Target, a DUF1330 domain-containing protein (possibly one domain of it): MKGYWLILKAEVSDQEAQAKYNRLWRPIEERYEARINPTKVPPLLVEVRDAPHVIVVEFPSPEAAKACYEDSDYQEARRVALRAAPRELMILQGDLG

Starting binder, an antibody Fv with heavy and light variable domains: VH: EVQLQQSGAELVKPGASVKLSCTASGFTFSKVTMHWVKQRPEQGLEWIGRILLTIDLIKYDPKFQGKATITADTSSNSAYLQLSSLTSEDTAVYYCSRDYQHVPLAYWGQGTLVTVSA VL: DIQMTQSPSSLSASLGGKVTITCKASQDIENFLAWYQHKPGKGPRLLIHYADTLLPGIPSRFSGSGSGRDYSFSISNLEPEDIATYYCLQSLKLSTFGGGTKLEIK

Computed backbone of the complex, before any changes:
Amino acid sequence: MKGYWLILKAEVSDQEAQAKYNRLWRPIEERYEARINPTKVPPLLVEVRDAPHVIVVEFPSPEAAKACYEDSDYQEARRVALRAAPRELMILQGDLG
Amino acid sequence: EVQLQQSGAELVKPGASVKLSCTASGFTFSKVTMHWVKQRPEQGLEWIGRILLTIDLIKYDPKFQGKATITADTSSNSAYLQLSSLTSEDTAVYYCSRDYQHVPLAYWGQGTLVTVSA
Amino acid sequence: DIQMTQSPSSLSASLGGKVTITCKASQDIENFLAWYQHKPGKGPRLLIHYADTLLPGIPSRFSGSGSGRDYSFSISNLEPEDIATYYCLQSLKLSTFGGGTKLEIK
Repeated sequence: MKGYWLILKAEVSDQEAQAKYNRLWRPIEERYEARINPTKVPPLLVEVRDAPHVIVVEFPSPEAAKACYEDSDYQEARRVALRAAPRELMILQGDLG
Repeated sequence: EVQLQQSGAELVKPGASVKLSCTASGFTFSKVTMHWVKQRPEQGLEWIGRILLTIDLIKYDPKFQGKATITADTSSNSAYLQLSSLTSEDTAVYYCSRDYQHVPLAYWGQGTLVTVSA
Repeated sequence: DIQMTQSPSSLSASLGGKVTITCKASQDIENFLAWYQHKPGKGPRLLIHYADTLLPGIPSRFSGSGSGRDYSFSISNLEPEDIATYYCLQSLKLSTFGGGTKLEIK
């Protein structure tokens, strides 16, 4: 059973912060075996408010998804991500298939 | 002070299995990635695999799939490497190592010599 | 799988001199490259991570540089204690050591 984050992200307003976040994220991605947008096809946005970017992150288990968010290295990266753009992040519970 | 203590040298016969241990001490981090690395005489270092102790998330280099089995006991901050179907090519020093935050393979154990001899 | 090609396989240099070792990755590894020193009878010692960042306590005569697929490691003002085998390690996807470079002082 996989675990998932759903991220609804506004347009990036601080490109330097976004680049720093990307750097901090890469070892975390490897640590938790995360896959960004596992379908490899951009979502079709039909009804959105202020989040033109939708990101799905897949993890090998629900435990991995939760542990990744609670990881102190991720929390450091998160603070940088929030400087780059506002976002909502949800950890999806249950089996998506 | 972070220390990784590895189990003692092993002399084993071809076809047998061996289980090596690595115990971390002197740190307070709950999120630890432990790695295993092989060093044959006259050969370089080879990464075997890793385990994220808190959730038992394990990954191997494809060359060691089926040869190596990594397990852990998070209550004792210990990781284990089991090597199966031993041959002379398994004669090596085996190191455990751990990450420190974003720094890969930052701390290393002293190594365990495994000698496979008839 | 990311392959690492380390050159040269061995080096001989004079005390006080400078040596340079290179590693080439089979794909962009985004500066996720580390350099290790390995002496017989001891575990490897991490010198540099993220291509160019020295660990605390490592002398500044050790240096690293590079980006993308191509990385370099240098030791200046060589000392007898620098006799060792040196390895690069990529850590972007899994981990892969380079083949190593034995350094000798002539």

Residues are numbered sequentially along each chain, and binder residues are marked heavy or light. The site was largely helical, comprising target R23, R26, P27, E30, R31, Y32, E63, A64 and D73, together with the loop residues E33 and P60. At the start, the light chain lay mainly against target R23 through E30, and the heavy chain covered the rest, with both chains meeting at target E30. All structures and binding effects described here were computed, and none was measured in a laboratory.

## Design 1

Heavy R50Q + light F32Y, when placed in the starting binder, shifted predicted binding sharply for the worse. Heavy R50 in CDR-H2 had formed a salt bridge with target E30 and a hydrogen bond to its backbone, while light F32 in CDR-L1 had rested on target R26 and P27. Glutamine is shorter than arginine and uncharged, and tyrosine adds a hydroxyl to the ring. The variant could not be placed reliably on the target, so neither change could be singled out.

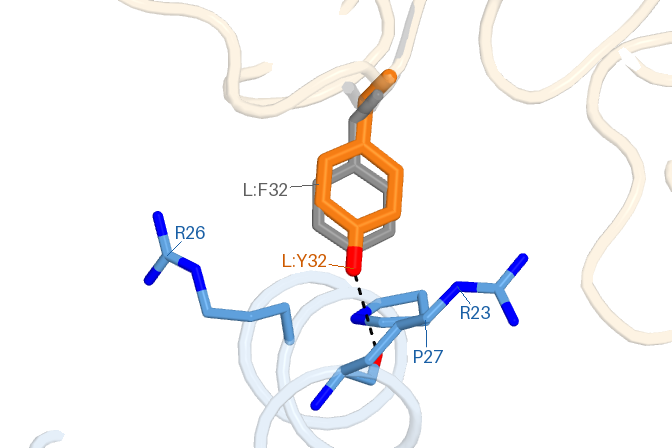
Light F32Y is shown with target R23, R26 and P27, with the old side chain gray, the new one orange and the target residues blue, as in all close-ups. In every panel, a dashed line is a polar contact in that particular model; only those that persist from model to model count as bonds in the text.

## Design 2

With the running best as the baseline, heavy I55R + light F32M greatly lowered predicted affinity. Heavy I55 in CDR-H2 had nestled against target Y32, E63 and A64. A long, charged arginine may have fitted this partly nonpolar patch poorly, and methionine removed the flat ring that had covered target R26 and P27. No dependable complex emerged to test either idea.

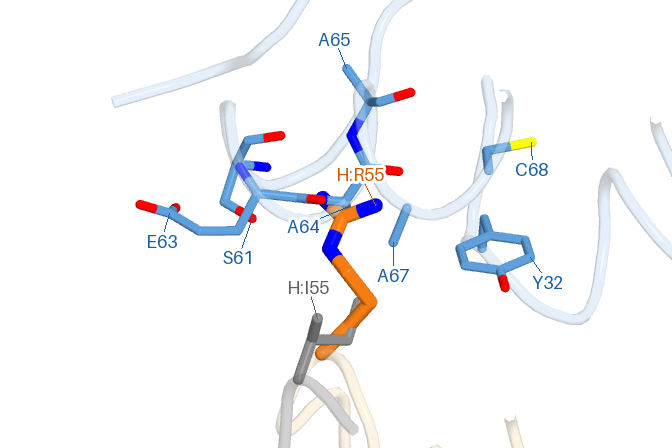
Heavy I55R, laid onto the earlier design's pose, is shown with target Y32, S61, E63, A64, A65, A67 and C68.

## Design 3

Against the running best, heavy L57D + light F32Y roughly tied on predicted binding and was not kept. Heavy L57 in CDR-H2 had lain on target Y32, E33 and P60, whereas aspartate found no lasting partner. Light Y32 retained the packing on target R26 and P27 and added a hydrogen bond to the backbone of target R23.

Elsewhere, heavy K31 gained hydrogen bonds to target S72, and heavy T54 gained one to target Y32. Heavy R50 lost its bonds to target E30, and heavy Q101 lost its bond to target R31. These gains and losses may have cancelled. The tolerance of light F32Y here also cast suspicion on heavy R50Q in design 1.

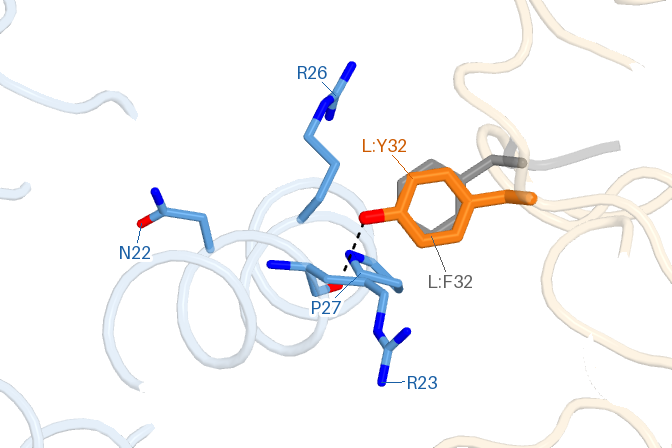
Light F32Y is shown with target N22, R23, R26 and P27.

## Design 4

The takeaway for heavy K31R was that predicted binding deteriorated. The lysine, in CDR-H1, had made no consistent contact with the target, and the arginine only grazed target Y32, A67 and E70. The bulkier cation formed no salt bridge, but these faint contacts did not explain the decline.

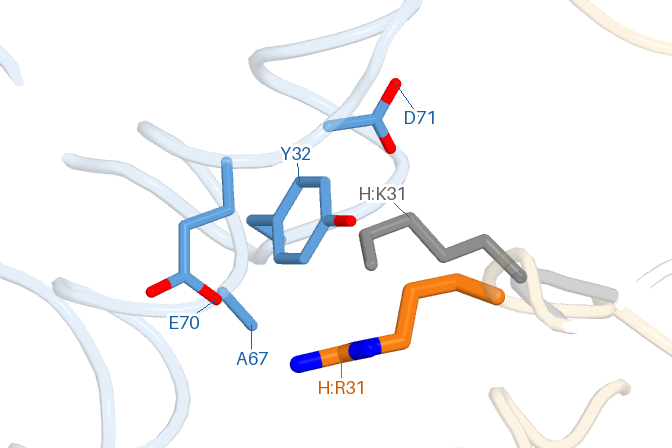
Heavy K31R is shown with target Y32, A67, E70 and D71.

## Design 5

For this binder, light T53E was predicted to help binding. The threonine in CDR-L2 had not engaged the target, whereas the longer, negatively charged glutamate formed a salt bridge with target R23. That arginine already lay against light Y50, so the gain probably came from adding a charge partner beside an existing aromatic contact. The mutation was carried forward in the new running best.

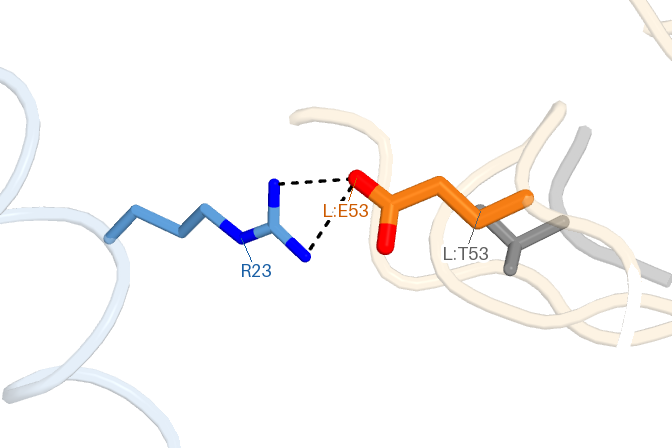
Light T53E is shown with target R23.

## Design 6

Placed in the running best, light Y50N caused a large unfavorable shift in predicted binding. The CDR-L2 tyrosine had packed against target R23, and with asparagine no reliable binding pose was found. An aromatic ring offers a broad face to an arginine side chain, which a small amide cannot match. Because this mutation stood alone, it suggested that the tyrosine was needed even with light E53 present.

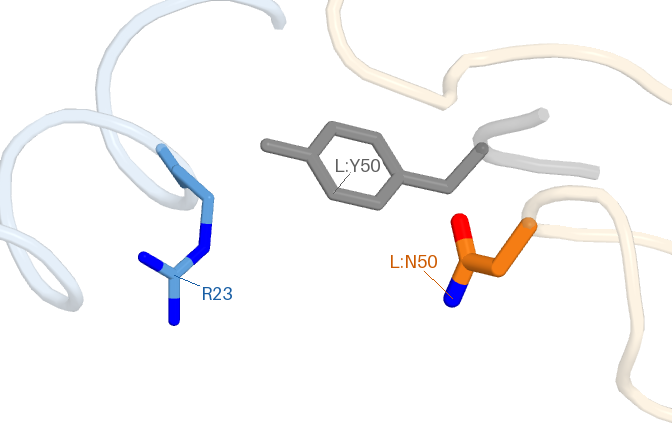
Light Y50N is shown with target R23.

## Design 7

Relative to the running best, heavy R50Q + light F32A lowered predicted affinity substantially. Heavy R50 had held target E30 through packing, a salt bridge and a hydrogen bond to its backbone, and light F32 had spanned target R23, R26 and P27. The pair removed a positive charge and an aromatic ring from the same stretch of target helix. The resulting pose was too uncertain to apportion the loss.

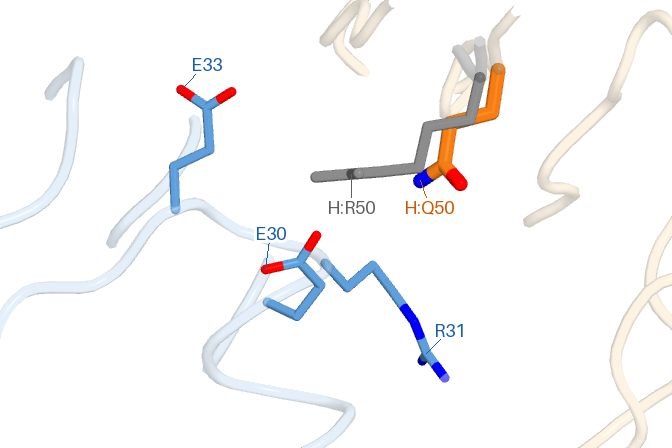
Heavy R50Q is shown with target E30, R31 and E33.

## Design 8

Light L92Q + light L94A came out about even with the running best on predicted binding and was not retained. In CDR-L3, light L92 had only brushed target R26 and E30, and glutamine settled more fully against target R26. Light A94 preserved the hydrogen bond that leucine had made to target E30. That bond came from the binder's backbone, which probably explains why a smaller side chain was tolerated.

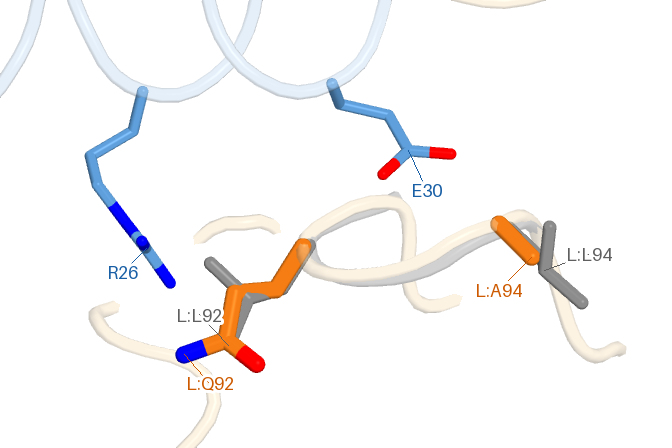
Light L92Q + light L94A is shown with target R26 and E30.

## Design 9

For heavy L52S + heavy L57F, the upshot was a severe deterioration in predicted binding. In CDR-H2, heavy L52 had packed on target R31 and Y32, but serine reached only R31. Heavy L57 had covered target Y32, E33 and P60, but phenylalanine met only E33. Heavy Q101 also lost its backbone hydrogen bond to target R31, although heavy K59 gained a salt bridge with target E33. Giving up two contacts with target Y32 at once may have been costlier than the one given up in design 3.

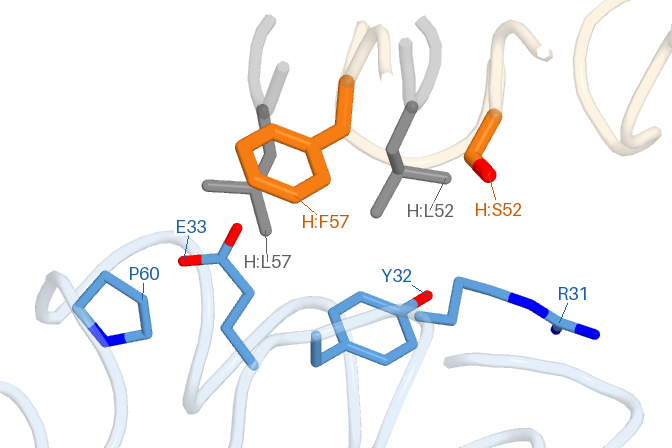
Heavy L52S + heavy L57F is shown with target R31, Y32, E33 and P60.

## Design 10

In this binder, heavy R50N + light Y50D was predicted to hinder binding strongly. Neither short replacement stayed in touch with the target, so heavy position 50 released target E30 and light position 50 released target R23. Aspartate, despite its complementary charge, did not stand in for the ring.

Heavy K59 took over the bonds to target E30 and packed on target E33. However, heavy H102 lost its packing on target L24 and D73, and light F32 lost target R23, suggesting a wider loosening of the interface.

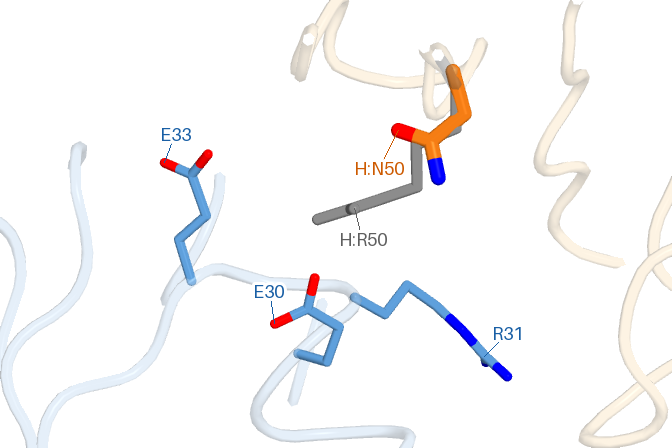
Heavy R50N is shown with target E30, R31 and E33.

## Design 11

Heavy K31N, when introduced into the running best, left predicted binding about where it was and was not adopted. The lysine had skimmed target E70 and D71, while asparagine packed on target R31 and D71 and hydrogen-bonded to target S72. Heavy S30 and R50 gained hydrogen bonds to the backbone of target E70 and R31, respectively, and heavy I55 reached target A67. The extra contacts brought no evident benefit, perhaps because new polar bonds largely replace bonds to water.

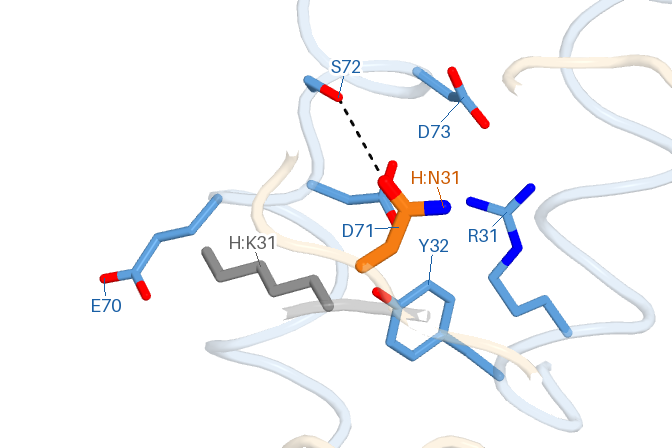
Heavy K31N is shown with target R31, Y32, E70, D71, S72 and D73.

## Design 12

Taking the running best as the baseline, heavy R50D + light E53Y reduced predicted affinity by a wide margin. Heavy R50 had paired with target E30, and light E53 with target R23. Aspartate would bring a like charge toward target E30, while tyrosine could not form a salt bridge with target R23. Both changes plausibly contributed, but no trustworthy pose was obtained.

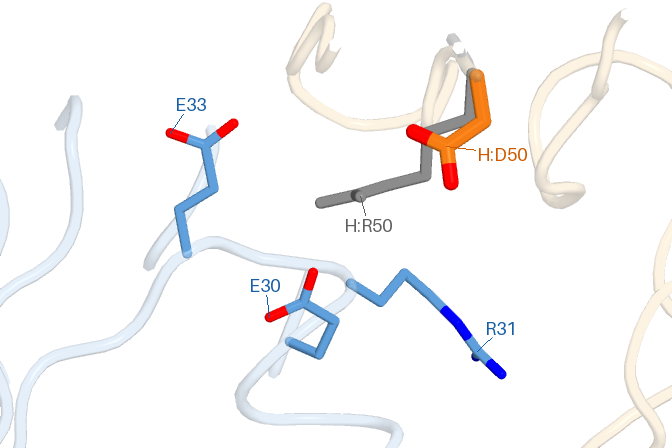
Heavy R50D, laid onto the earlier design's pose, is shown with target E30, R31 and E33.

## Design 13

Against the running best, light L92Y + light L94G won on predicted binding. Where light L92 had made only glancing contact, tyrosine packed on target R26 and hydrogen-bonded to it through the binder's backbone. Light G94 kept the backbone hydrogen bond to target E30. The ring may have supported the arginine while glycine let the loop adjust, although the two mutations were not tested separately.

The salt bridges from heavy R50 to target E30 and from light E30 to target R26 disappeared, so neither seemed indispensable. Heavy K59 now paired with target E30, and heavy R50 gained a hydrogen bond to the backbone of target R31. Both mutations entered the running best.

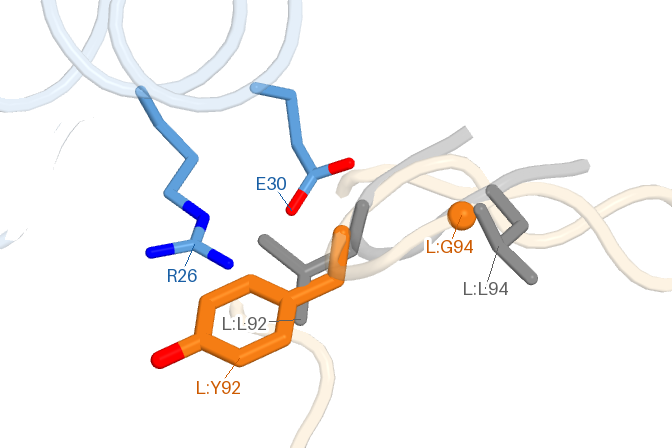
Light L92Y + light L94G is shown with target R26 and E30.

## Design 14

The takeaway for heavy L52N + heavy H102F was that predicted binding improved. Heavy N52 exchanged leucine's packing on target R31 and Y32 for a hydrogen bond to the backbone of target R31, a bond that serine had not made in design 9. In CDR-H3, heavy H102 had packed on target L24, I28 and D73 and hydrogen-bonded to target E76. Phenylalanine gave up that bond but packed on all four residues and on target P27.

A larger, nonpolar ring plausibly suited the surface formed by target L24, P27 and I28, though the credit could not be divided between the mutations. Heavy R50 lost its bond to target R31, heavy I55 its contact with target E63, and heavy K59 its salt bridge with target E30. The pair was carried forward.

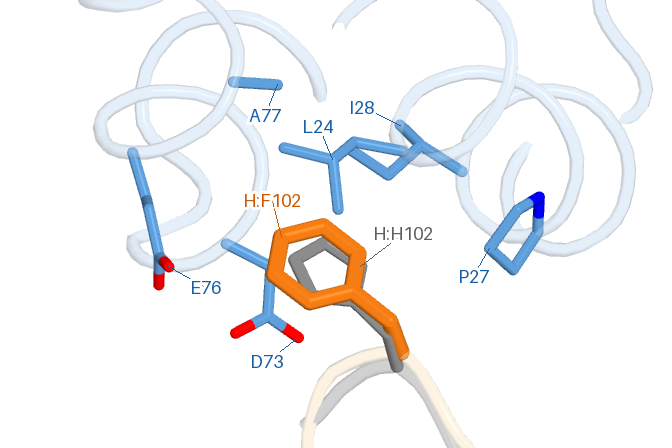
Heavy H102F is shown with target L24, P27, I28, D73, E76 and A77.

## Design 15

For this binder, heavy I58T + light Y50W was expected to hinder binding severely. Heavy I58 in CDR-H2 had made only marginal contact with target E33, light Y50 had packed on target R23, and the variant yielded no credible pose. Given design 6, the light-chain mutation was the likelier cause, which would mean that a bulkier aromatic ring could not replace tyrosine. An effect of threonine on the shape of CDR-H2 could not be excluded.

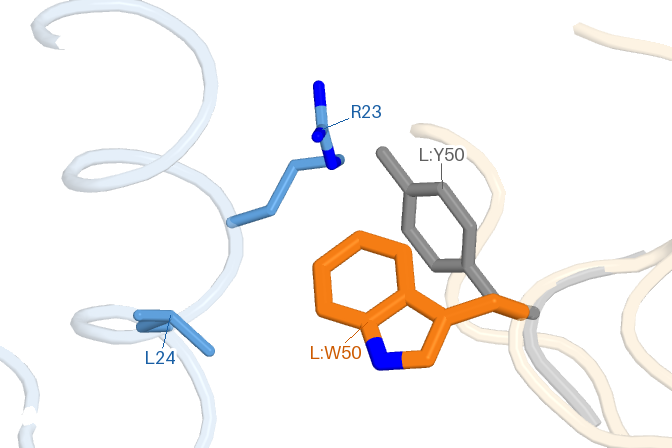
Light Y50W is shown with target R23 and L24.

## Design 16

Light K93D, placed in the running best, left predicted binding essentially unchanged and was not kept. The CDR-L3 lysine had lain at the fringe of target R26 and E30, and aspartate brought a negative charge close to target E30. Heavy R50 and K59 both regained salt bridges with that glutamate, which may have offset the repulsion.

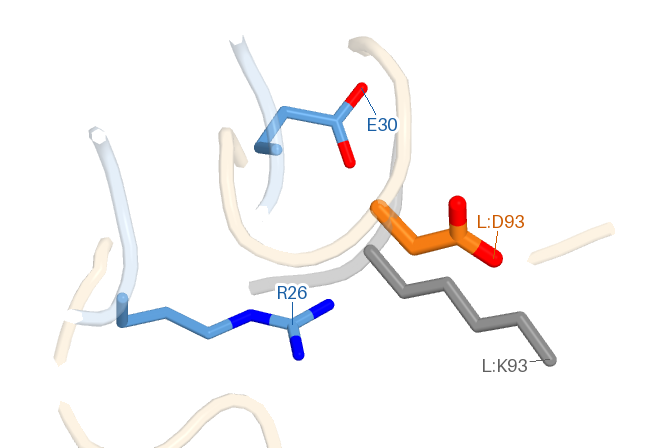
Light K93D is shown with target R26 and E30.

## Final design and target preferences

Design 14 was the best overall, combining heavy L52N + heavy H102F + light T53E + light L92Y + light L94G. It was predicted to bind far better than the starting binder, and its interface was modelled with confidence.

Final sequence: VH: EVQLQQSGAELVKPGASVKLSCTASGFTFSKVTMHWVKQRPEQGLEWIGRINLTIDLIKYDPKFQGKATITADTSSNSAYLQLSSLTSEDTAVYYCSRDYQFVPLAYWGQGTLVTVSA VL: DIQMTQSPSSLSASLGGKVTITCKASQDIENFLAWYQHKPGKGPRLLIHYADELLPGIPSRFSGSGSGRDYSFSISNLEPEDIATYYCLQSYKGSTFGGGTKLEIK

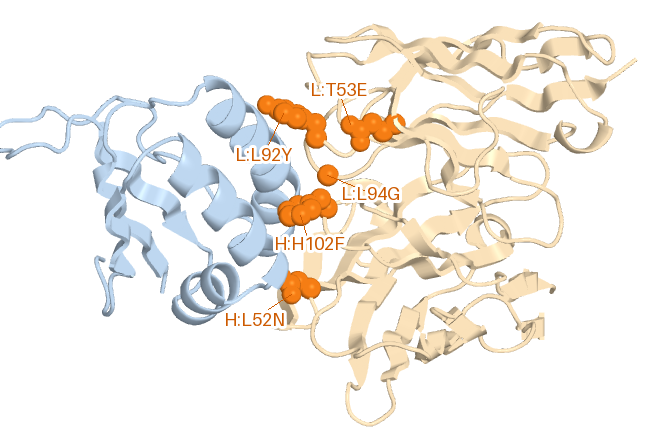
The whole final complex is shown with the target pale blue, the binder pale orange and the side chains that differ from the start as orange spheres.

On the light chain, the predictions favored aromatic rings along the helical stretch bearing target R23, R26 and P27, supplied by light Y50, F32 and Y92, with tyrosine also tolerated at light position 32. They favored an acid at light position 53 to pair with target R23, the only gain traced to a single mutation. Light position 94 bonded to target E30 through its backbone and accepted small residues.

On the heavy chain, they favored arginine at position 50, hydrogen-bonded to the backbone of target E30. Every design replacing it fared far worse, although each carried a second mutation and the salt bridge itself came and went. Heavy N52 and Q101 supplied hydrogen bonds to target R31, and aliphatic heavy I55 and L57 covered target Y32 and its surroundings. Heavy F102, favored together with heavy N52, provided a nonpolar ring for target L24, P27 and I28.

The predictions argued against replacing light Y50 and against arginine at heavy position 31. On the weaker evidence of paired mutations, they also disfavored replacing heavy R50, removing the ring at light position 32, placing arginine at heavy position 55, and combining serine at heavy position 52 with phenylalanine at heavy position 57.